# Variants of an antibody Fv against Salinibacter ruber RuvA

The target is the Holliday junction branch migration complex subunit RuvA from Salinibacter ruber: MIDYVSGTLVDKTTDSALVDVNGLGYRVHVPTSTYKRLPDTDEEVTLHTYHYLREDDESLYGFATKAERTVFETMTGVSRVGPKLALSALSAMTPTELRDHVMEGDKSRLTQISGVGTKTADRLIVELRDRLADLDVLEDTSPLSGGSDARAEARADALEALTELGLSKADAERSIRQVLRDNAGIQSADELVRRALKADQE

The starting Fv, numbered sequentially along each chain, is: VH: QVQLQESGPGLVRPSQTLSLTCTVSGYSISSDYYWSWVRQPPGRGLEWIGYIHYRGKTTYNPSLKSRVTMLRDTSKNQFSLRLSSVTAADTAVYYCARDDDYYTVGDYWDAFDIWGQGSLVTVSS VL: DIQMTQSPSSLSASVGDRVTITCRASQSISSWLNWYQQKPGKAPKLLIYAASSLQSGVPSRFSGSGSGTDFTFTISSLQPEDIATYYCQQHYDYPLTFGQGTKVEIK

Computed backbone of the complex, before any changes:
């Protein structure tokens, strides 16, 4: 599984990037939001990738942020949601907006996605509501080429650590959120985990 | 093999309620798909009436929504159509159909892949 | 509601002829266009989905093309068993709607 590609941006279109990685050219399909964040050609780029495989389809998809990749993976992991629909959704709205519209059942917003009529909007709501509810820890993320948001990384690392320690994902997210409400300045995953474990025990 | 079969009275008087049942064999209606009713007046084209989702949600054609109710009986693997206050304009062959999906060109696409044989309902005094 | 307009409403052709039917949507439906065949006294039968994809078991003489608002259905070499009425149908927006049908006959 290819988790990221990092190399020289050889070519870009509104929906793809060709990345040269030491003589291997990877054509990576991207949403418009990622295209807008791509550097000029001949510059270095790193994309978070998802290797989509079926018996009748194989493609590499790339994203500026882990949040976008997570939403893409969640969407394509659900029956009857394909990679083109998932890219169209991420081209039209942020991960947070998409989750909120699905949770609210907002067909009128979902039909703003290119190629999505009311029939497809209904399917997105029905198939994704439960899966996207678990993504409550999605945060605004740092730009692809500008580094990382330390708070977002600390929260993501803390969530992973708490689930490895045996908390459900929902419980871990709730505990982290409560800790951050009380202590907005925390940027250490270790500190988040330590305080979240105390909060969960209460 | 999945099969759909319509049943119900062939004659209904004006102002009464038309009731039809679709019996599905070979697949549970609560497992997947949208389960639809489509009608065709004699010598005319097809009109979608509505469907019921495998989880029970209904969606109706706005032109008929004030008069249409669809229900399911999962224990009998049936879904039903009720159309109230019928007139001669409601005379048609009524079909039940399955709304299935297909993967191609990176997406899923929907179509009515399996149809019942149709049941003629005449609205006449 | 999205109106589906088929042309022609009927046609007559000889066995072996190429037959073309068009379908126009009142607004863009992307490729959410299906084609059905209905023989007299029978239920409709799905031939083509997603504008151009052939349903399993359907002869290769049937084909479809188009996207957006303008769609075409073609029988490359008309056979006697192809006498039927053909319907386009959009699966994009509620209410789902059908074209008025095109009756195909043999000369």
């Amino acid at each position: 599984m290819i988790d990221y590609v990092s190399g020289t941006l050889v070519d870009k279109t509104t929906d793809s990037a060709l990345v040269d990685v030491n003589g291997l050219g990877y054509r990576v399909h991207v949403p418009t939001s990622t295209y807008k964040r791509l550097p000029d050609t001949d510059e270095e780029v790193t994309l978070h990738t998802y290797h989509y495989l079926r018996e009748d389809d194989e493609s590499l998809y790339g994203f500026a942020t882990k949040a976008e990749r997570t939403v893409f993976e969640t969407m394509t992991g659900v029956s009857r949601v394909g990679p083109k629909l998932a890219l169209s959704a991420l081209s039209a709205m942020t991960p947070t907006e998409l989750r909120d519209h699905v949770m609210e059942g907002d067909k009128s917003r979902l039909t703003q996605i290119s190629g999505v009529g009311t029939k497809t909007a209904d399917r997105l709501i029905v198939e994704l509501r439960d899966r996207l509810a678990d993504l409550d820890v999605l945060e605004d993320t740092s730009p692809l080429s500008g580094g990382s948001d330390a708070r977002a990384e600390a929260r993501a690392d803390a969530l992973e650590a708490l689930t490895e320690l045996g908390l459900s994902k929902a419980d871990a997210e709730r505990s982290i959120r409560q800790v951050l409400r009380d202590n907005a300045g925390i940027q250490s995953a270790d500190e988040l985990v330590r305080r979240a474990l105390k909060a969960d025990q209460e | 093999q999945v099969q759909l079969q319509e049943s119900g009275p062939g004659l209904v008087r004006p102002s009464q309620t038309l009731s039809l049942t679709c019996t599905v064999s070979g697949y549970s209606i609560s497992s997947d798909y949208y389960w639809s009713w489509v009608r065709q007046p004699p010598g005319r084209g097809l009109e979608w009436i509505g469907y019921i989702h495998y989880r029970g949600k209904t969606t109706y054609n706005p032109s008929l929504k004030s008069r249409v109710t669809m229900l399911r009986d999962t224990s009998k693997n049936q879904f039903s159509l009720r159309l109230s206050s019928v007139t001669a304009a409601d005379t048609a062959v009524y079909y039940c159909a399955r709304d299935d999906d297909y993967y191609t060109v990176g997406d899923y696409w929907d179509a009515f892949d399996i149809w019942g044989q149709g049941s003629l309902v005449t609205v006449s005094s | 509601d999205i109106q589906m307009t088929q042309s022609p409403s009927s046609l007559s052709a000889s066995v072996g002829d190429r037959v073309t039917i068009t379908c126009r949507a009142s607004q863009s439906i992307s490729s959410w266009l299906n084609w059905y065949q209905q023989k007299p006294g029978k239920a409709p039968k799905l031939l083509i989905y997603a504008a151009s994809s052939l349903q399993s078991g359907v002869p290769s003489r049937f084909s479809g093309s188009g996207s957006g608002t303008d769609f075409t259905f073609t029988i490359s070499s008309l056979q006697p068993e192809d006498i039927a009425t053909y319907y386009c149908q959009q699966h994009y927006d509620y209410p789902l709607t059908f074209g008025q049908g095109t009756k195909v006959e043999i000369k």

All structures and effects on binding here are computed estimates, untested by experiment.

Design 1. The edit is D to N at position H:99, in CDR-H3 (H: and L: mark the binder's heavy and light chains; target residues have no prefix). The predicted interface is far worse than that of the starting design. H:D99 forms a salt bridge with K119, and with asparagine there the Fv has no reliable placement on the target. The amide keeps the size but drops the charge, so charge is probably what matters.

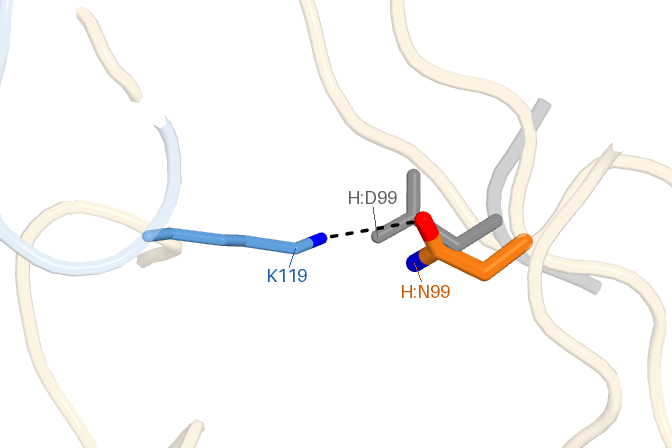
D to N at H:99 with target K119; in the close-ups the old side chain is gray, the new one orange and target residues blue. The close-ups each come from a single predicted structure, whose polar contacts are dashed; a bond that most other predictions lack is treated as absent in the text.

Design 2. Following H to M at position H:53, in CDR-H2, predicted affinity falls far below that of the best design so far. Histidine rests against V126, while methionine touches both V126 and D122, and the whole pose shifts. New contacts appear, including a salt bridge from H:D32 to R123, but CDR-H3 loosens: H:D101 no longer lies against R80, and H:Y103 loses its packing with R54 and its hydrogen bond to D57. Those losses seem to outweigh the gains.

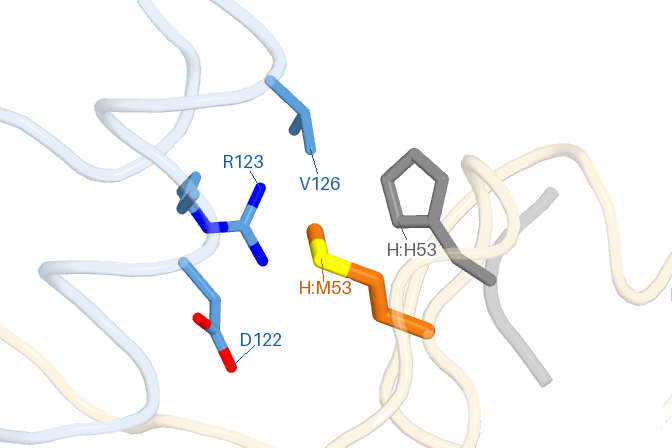
H to M at H:53, with target D122, R123 and V126.

Design 3. Y to R at position H:34, in CDR-H1, yields a binder expected to grip far less firmly than the best design so far. The tyrosine only grazes K119, D122 and R123, and the arginine variant settles into no dependable pose. A positive charge next to K119 and R123 is a plausible cause.

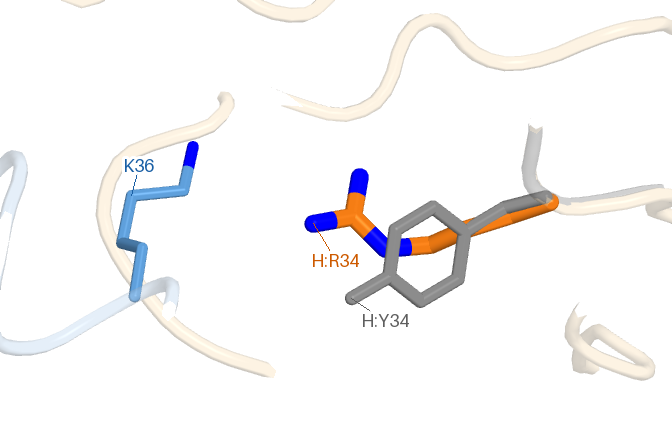
Y to R at H:34, with the old binder laid onto the new pose and target K36 drawn.

Design 4. Against the best design so far, V to A at position H:105, in CDR-H3, wins slightly on predicted binding and is carried forward. Valine hydrogen-bonds to K84 through its backbone, which needs no particular side chain, and alanine only brushes K84 in this model. The contacts do not explain the small gain.

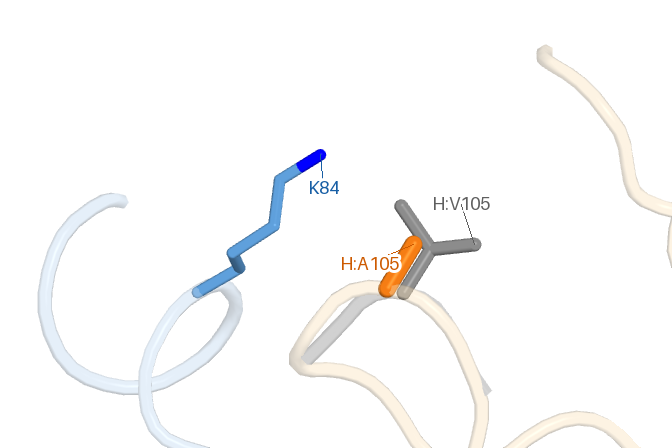
V to A at H:105, with target K84.

Design 5. The variant here has D to W at position H:101, in CDR-H3, and its modelled binding is on par with the best design so far. Aspartate lies against R80 and forms a salt bridge with it. Tryptophan gives up the charge but covers S79 as well, and H:Y108 also picks up S79, while H:Y103 loses its packing with D57. The trade appears even, and the edit is not kept.

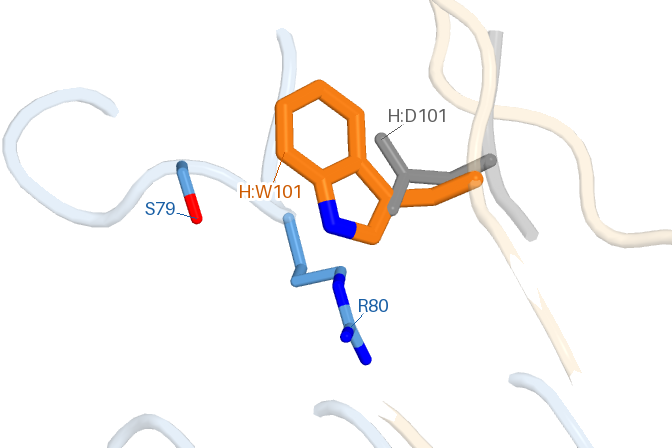
D to W at H:101, with target S79 and R80.

Design 6. Relative to the best design so far, Y to W at position H:108, in CDR-H3, is predicted to bind worse. Tyrosine lies along R80, V81 and G82 and hydrogen-bonds to R54. Tryptophan retains only R80 and V81, and new hydrogen bonds from L:H91 and L:Y92 evidently do not compensate. The site seems to suit the smaller ring with its hydroxyl.

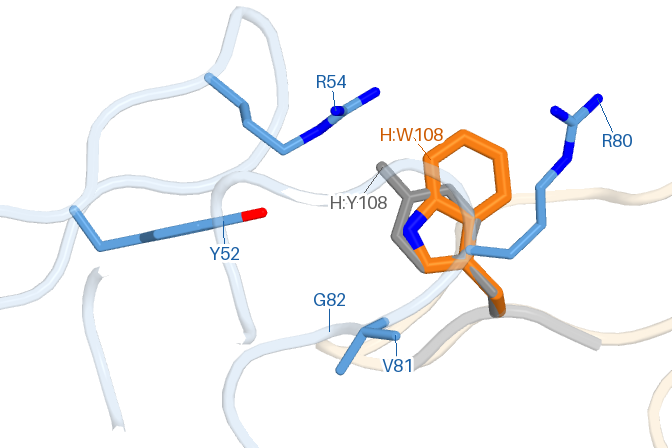
Y to W at H:108, with target Y52, R54, R80, V81 and G82.

Design 7. With D to Y at position H:101, the predicted interface is better than that of the best design so far, and the edit joins H:A105. Tyrosine exchanges the salt bridge to R80 for packing across S79 and R80, and aromatic rings often sit well against arginine. Tryptophan touches the same two residues without a gain, so the difference may lie in finer fit than the contacts reveal.

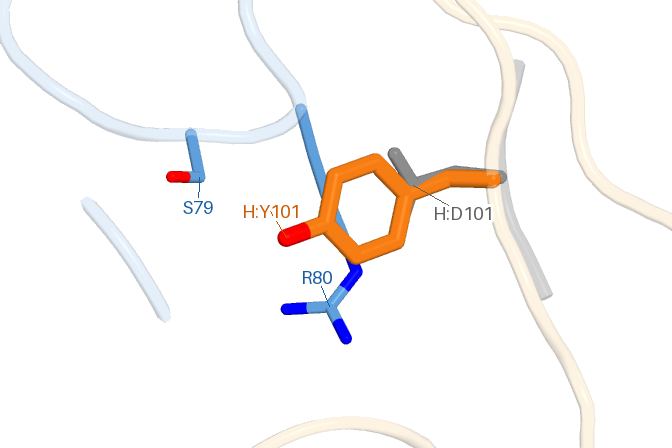
D to Y at H:101, with target S79 and R80.

Design 8. Following H to L at position H:53, computed affinity stays about level with the best design so far. In that design the histidine touches V126 and also hydrogen-bonds to E127. Leucine keeps only the nonpolar contact with V126, while neighbouring H:Y54 gains packing and a hydrogen bond with R80, which may offset the loss. Histidine stays.

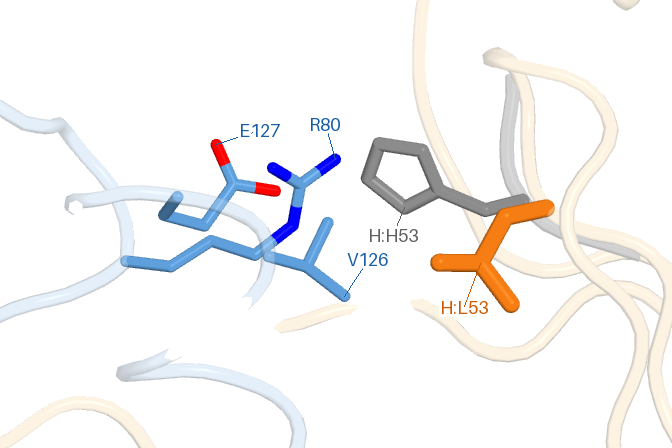
H to L at H:53, with target R80, V126 and E127.

Design 9. D to L at position H:107, in CDR-H3, yields a binder predicted to grip about as firmly as the best design so far. Aspartate leans on K84 and hydrogen-bonds to the backbone of L85, whereas leucine simply packs against both. Elsewhere H:Y108 loses its hydrogen bond to R54 and gains a backbone one to R123, and the salt bridge from H:D99 to K119 disappears. Added nonpolar contact may balance the polar losses, but the edit is not kept.

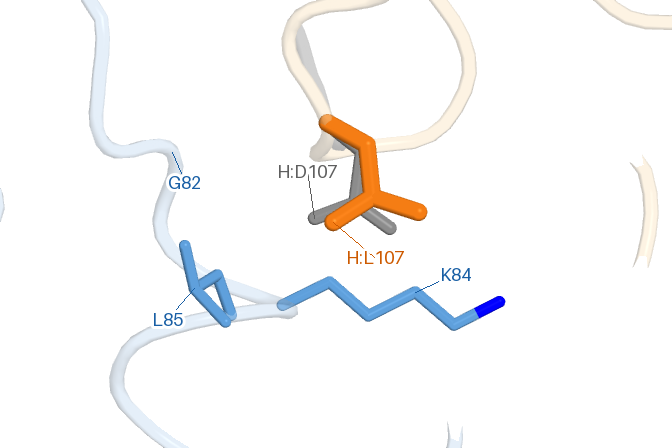
D to L at H:107, with target G82, K84 and L85.

Design 10. Against the best design so far, H to W at position H:53 roughly ties on predicted binding and is set aside. The indole spans V126 and E127 but lacks histidine's hydrogen bond to E127. R80 also changes partners, leaving H:D32 for H:D110 and the backbone of H:D99. Broader packing seems only to repay what is lost.

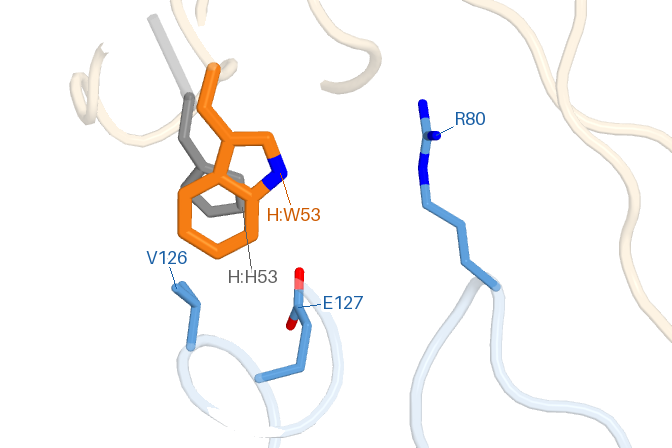
H to W at H:53, with target R80, V126 and E127.

Design 11. This variant has H to Y at position H:53, and its modelled binding is slightly stronger than that of the best design so far, so the edit is carried forward. Tyrosine covers V126 and E127 like tryptophan, yet hydrogen-bonds to E127 like histidine. No other residue tried here does both, which may explain its small edge. Meanwhile the salt bridge to R80 passes from H:D32 to H:D99, and H:Y34 settles against K119.

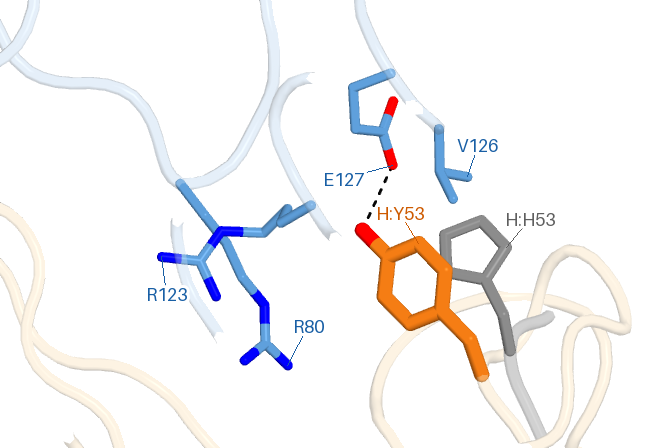
H to Y at H:53, with target R80, R123, V126 and E127.

Design 12. Relative to the best design so far, Y to E at position H:108 is expected to bind far worse. The edit removes the ring that lies along R80 to G82 and reaches R54, and no trustworthy pose remains. Despite the nearby arginines, a carboxylate apparently cannot replace that packing. This fits the milder loss with tryptophan, which preserves part of it.

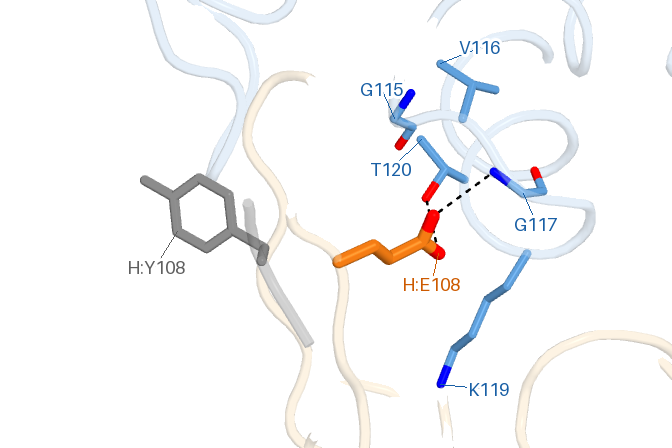
Y to E at H:108, with the old binder laid onto the new pose and target G115, V116, G117, K119 and T120 drawn.

Design 13. With D to Q at position H:99, the predicted interface is far worse than that of the best design so far. The aspartate now bridges both R80 and K119, and the glutamine variant cannot be placed with confidence. Two neutral amides of different length fare equally badly, which again points to the negative charge.

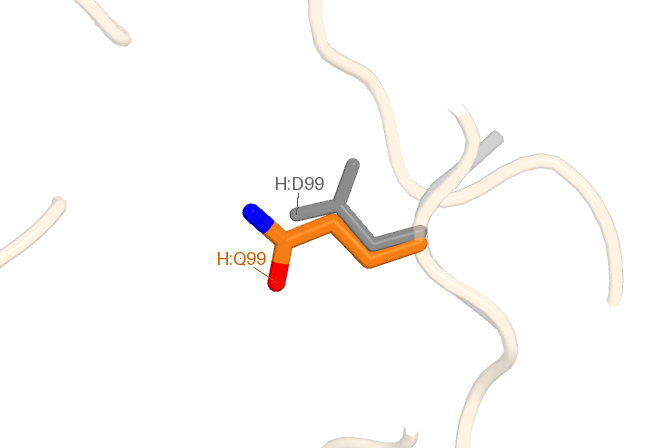
D to Q at H:99, with the old binder laid onto the new pose and no target residue drawn.

Design 14. Following G to N at position H:106, in CDR-H3, predicted affinity drops far below that of the best design so far. Glycine makes a backbone-to-backbone hydrogen bond with K84, and with asparagine the model finds no convincing binding mode. There may be no room for a side chain, or the loop may need a conformation that favors glycine.

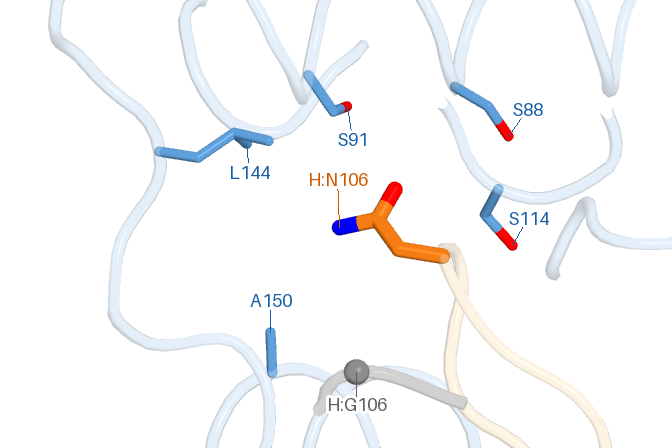
G to N at H:106, with the old binder laid onto the new pose and target S88, S91, S114, L144 and A150 drawn.

The best of the series is design 11, which combines V to A at H:105, D to Y at H:101 and H to Y at H:53. Its interface is modelled with confidence, and it is predicted to bind far better than the start.

Its sequence is: VH: QVQLQESGPGLVRPSQTLSLTCTVSGYSISSDYYWSWVRQPPGRGLEWIGYIYYRGKTTYNPSLKSRVTMLRDTSKNQFSLRLSSVTAADTAVYYCARDDYYYTAGDYWDAFDIWGQGSLVTVSS VL: DIQMTQSPSSLSASVGDRVTITCRASQSISSWLNWYQQKPGKAPKLLIYAASSLQSGVPSRFSGSGSGTDFTFTISSLQPEDIATYYCQQHYDYPLTFGQGTKVEIK

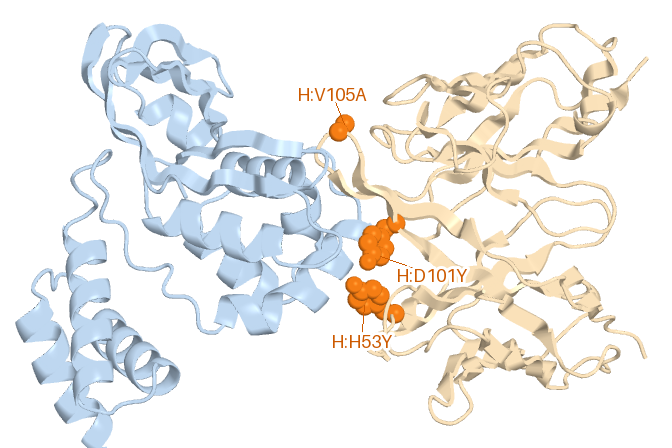
The whole final complex, with the target pale blue, the binder pale orange and the side chains that differ from the start as orange spheres.

Against this target, the predictions favor acidic residues facing the basic cluster of R80, K119 and R123. H:D99 pairs with the first two and H:D110 with all three. Around them they favor tyrosines: H:Y108 along R80 to G82 with a hydrogen bond to R54, H:Y101 against R80 and, by a slight margin, H:Y53 over V126 and E127. Where CDR-H3 meets K84 through its backbone, they favor glycine at H:106 and mildly prefer alanine to valine at H:105, while H:107 accepts aspartate or leucine.

The modelled interface also includes H:Y103 against Y52, R54, D57 and P83, salt bridges from H:R55 to E127 and H:K57 to D122, and L:H91 to L:Y94 along G115 to K119 and D122. Like H:D110, these are never edited, so their importance is inferred from contacts alone.

The predictions argue most strongly against a neutral amide at H:99, arginine at H:34, asparagine at H:106, glutamate at H:108 and methionine at H:53. Nor do they reward bulk for its own sake: at all three positions where both are tried, tyrosine comes out ahead of tryptophan.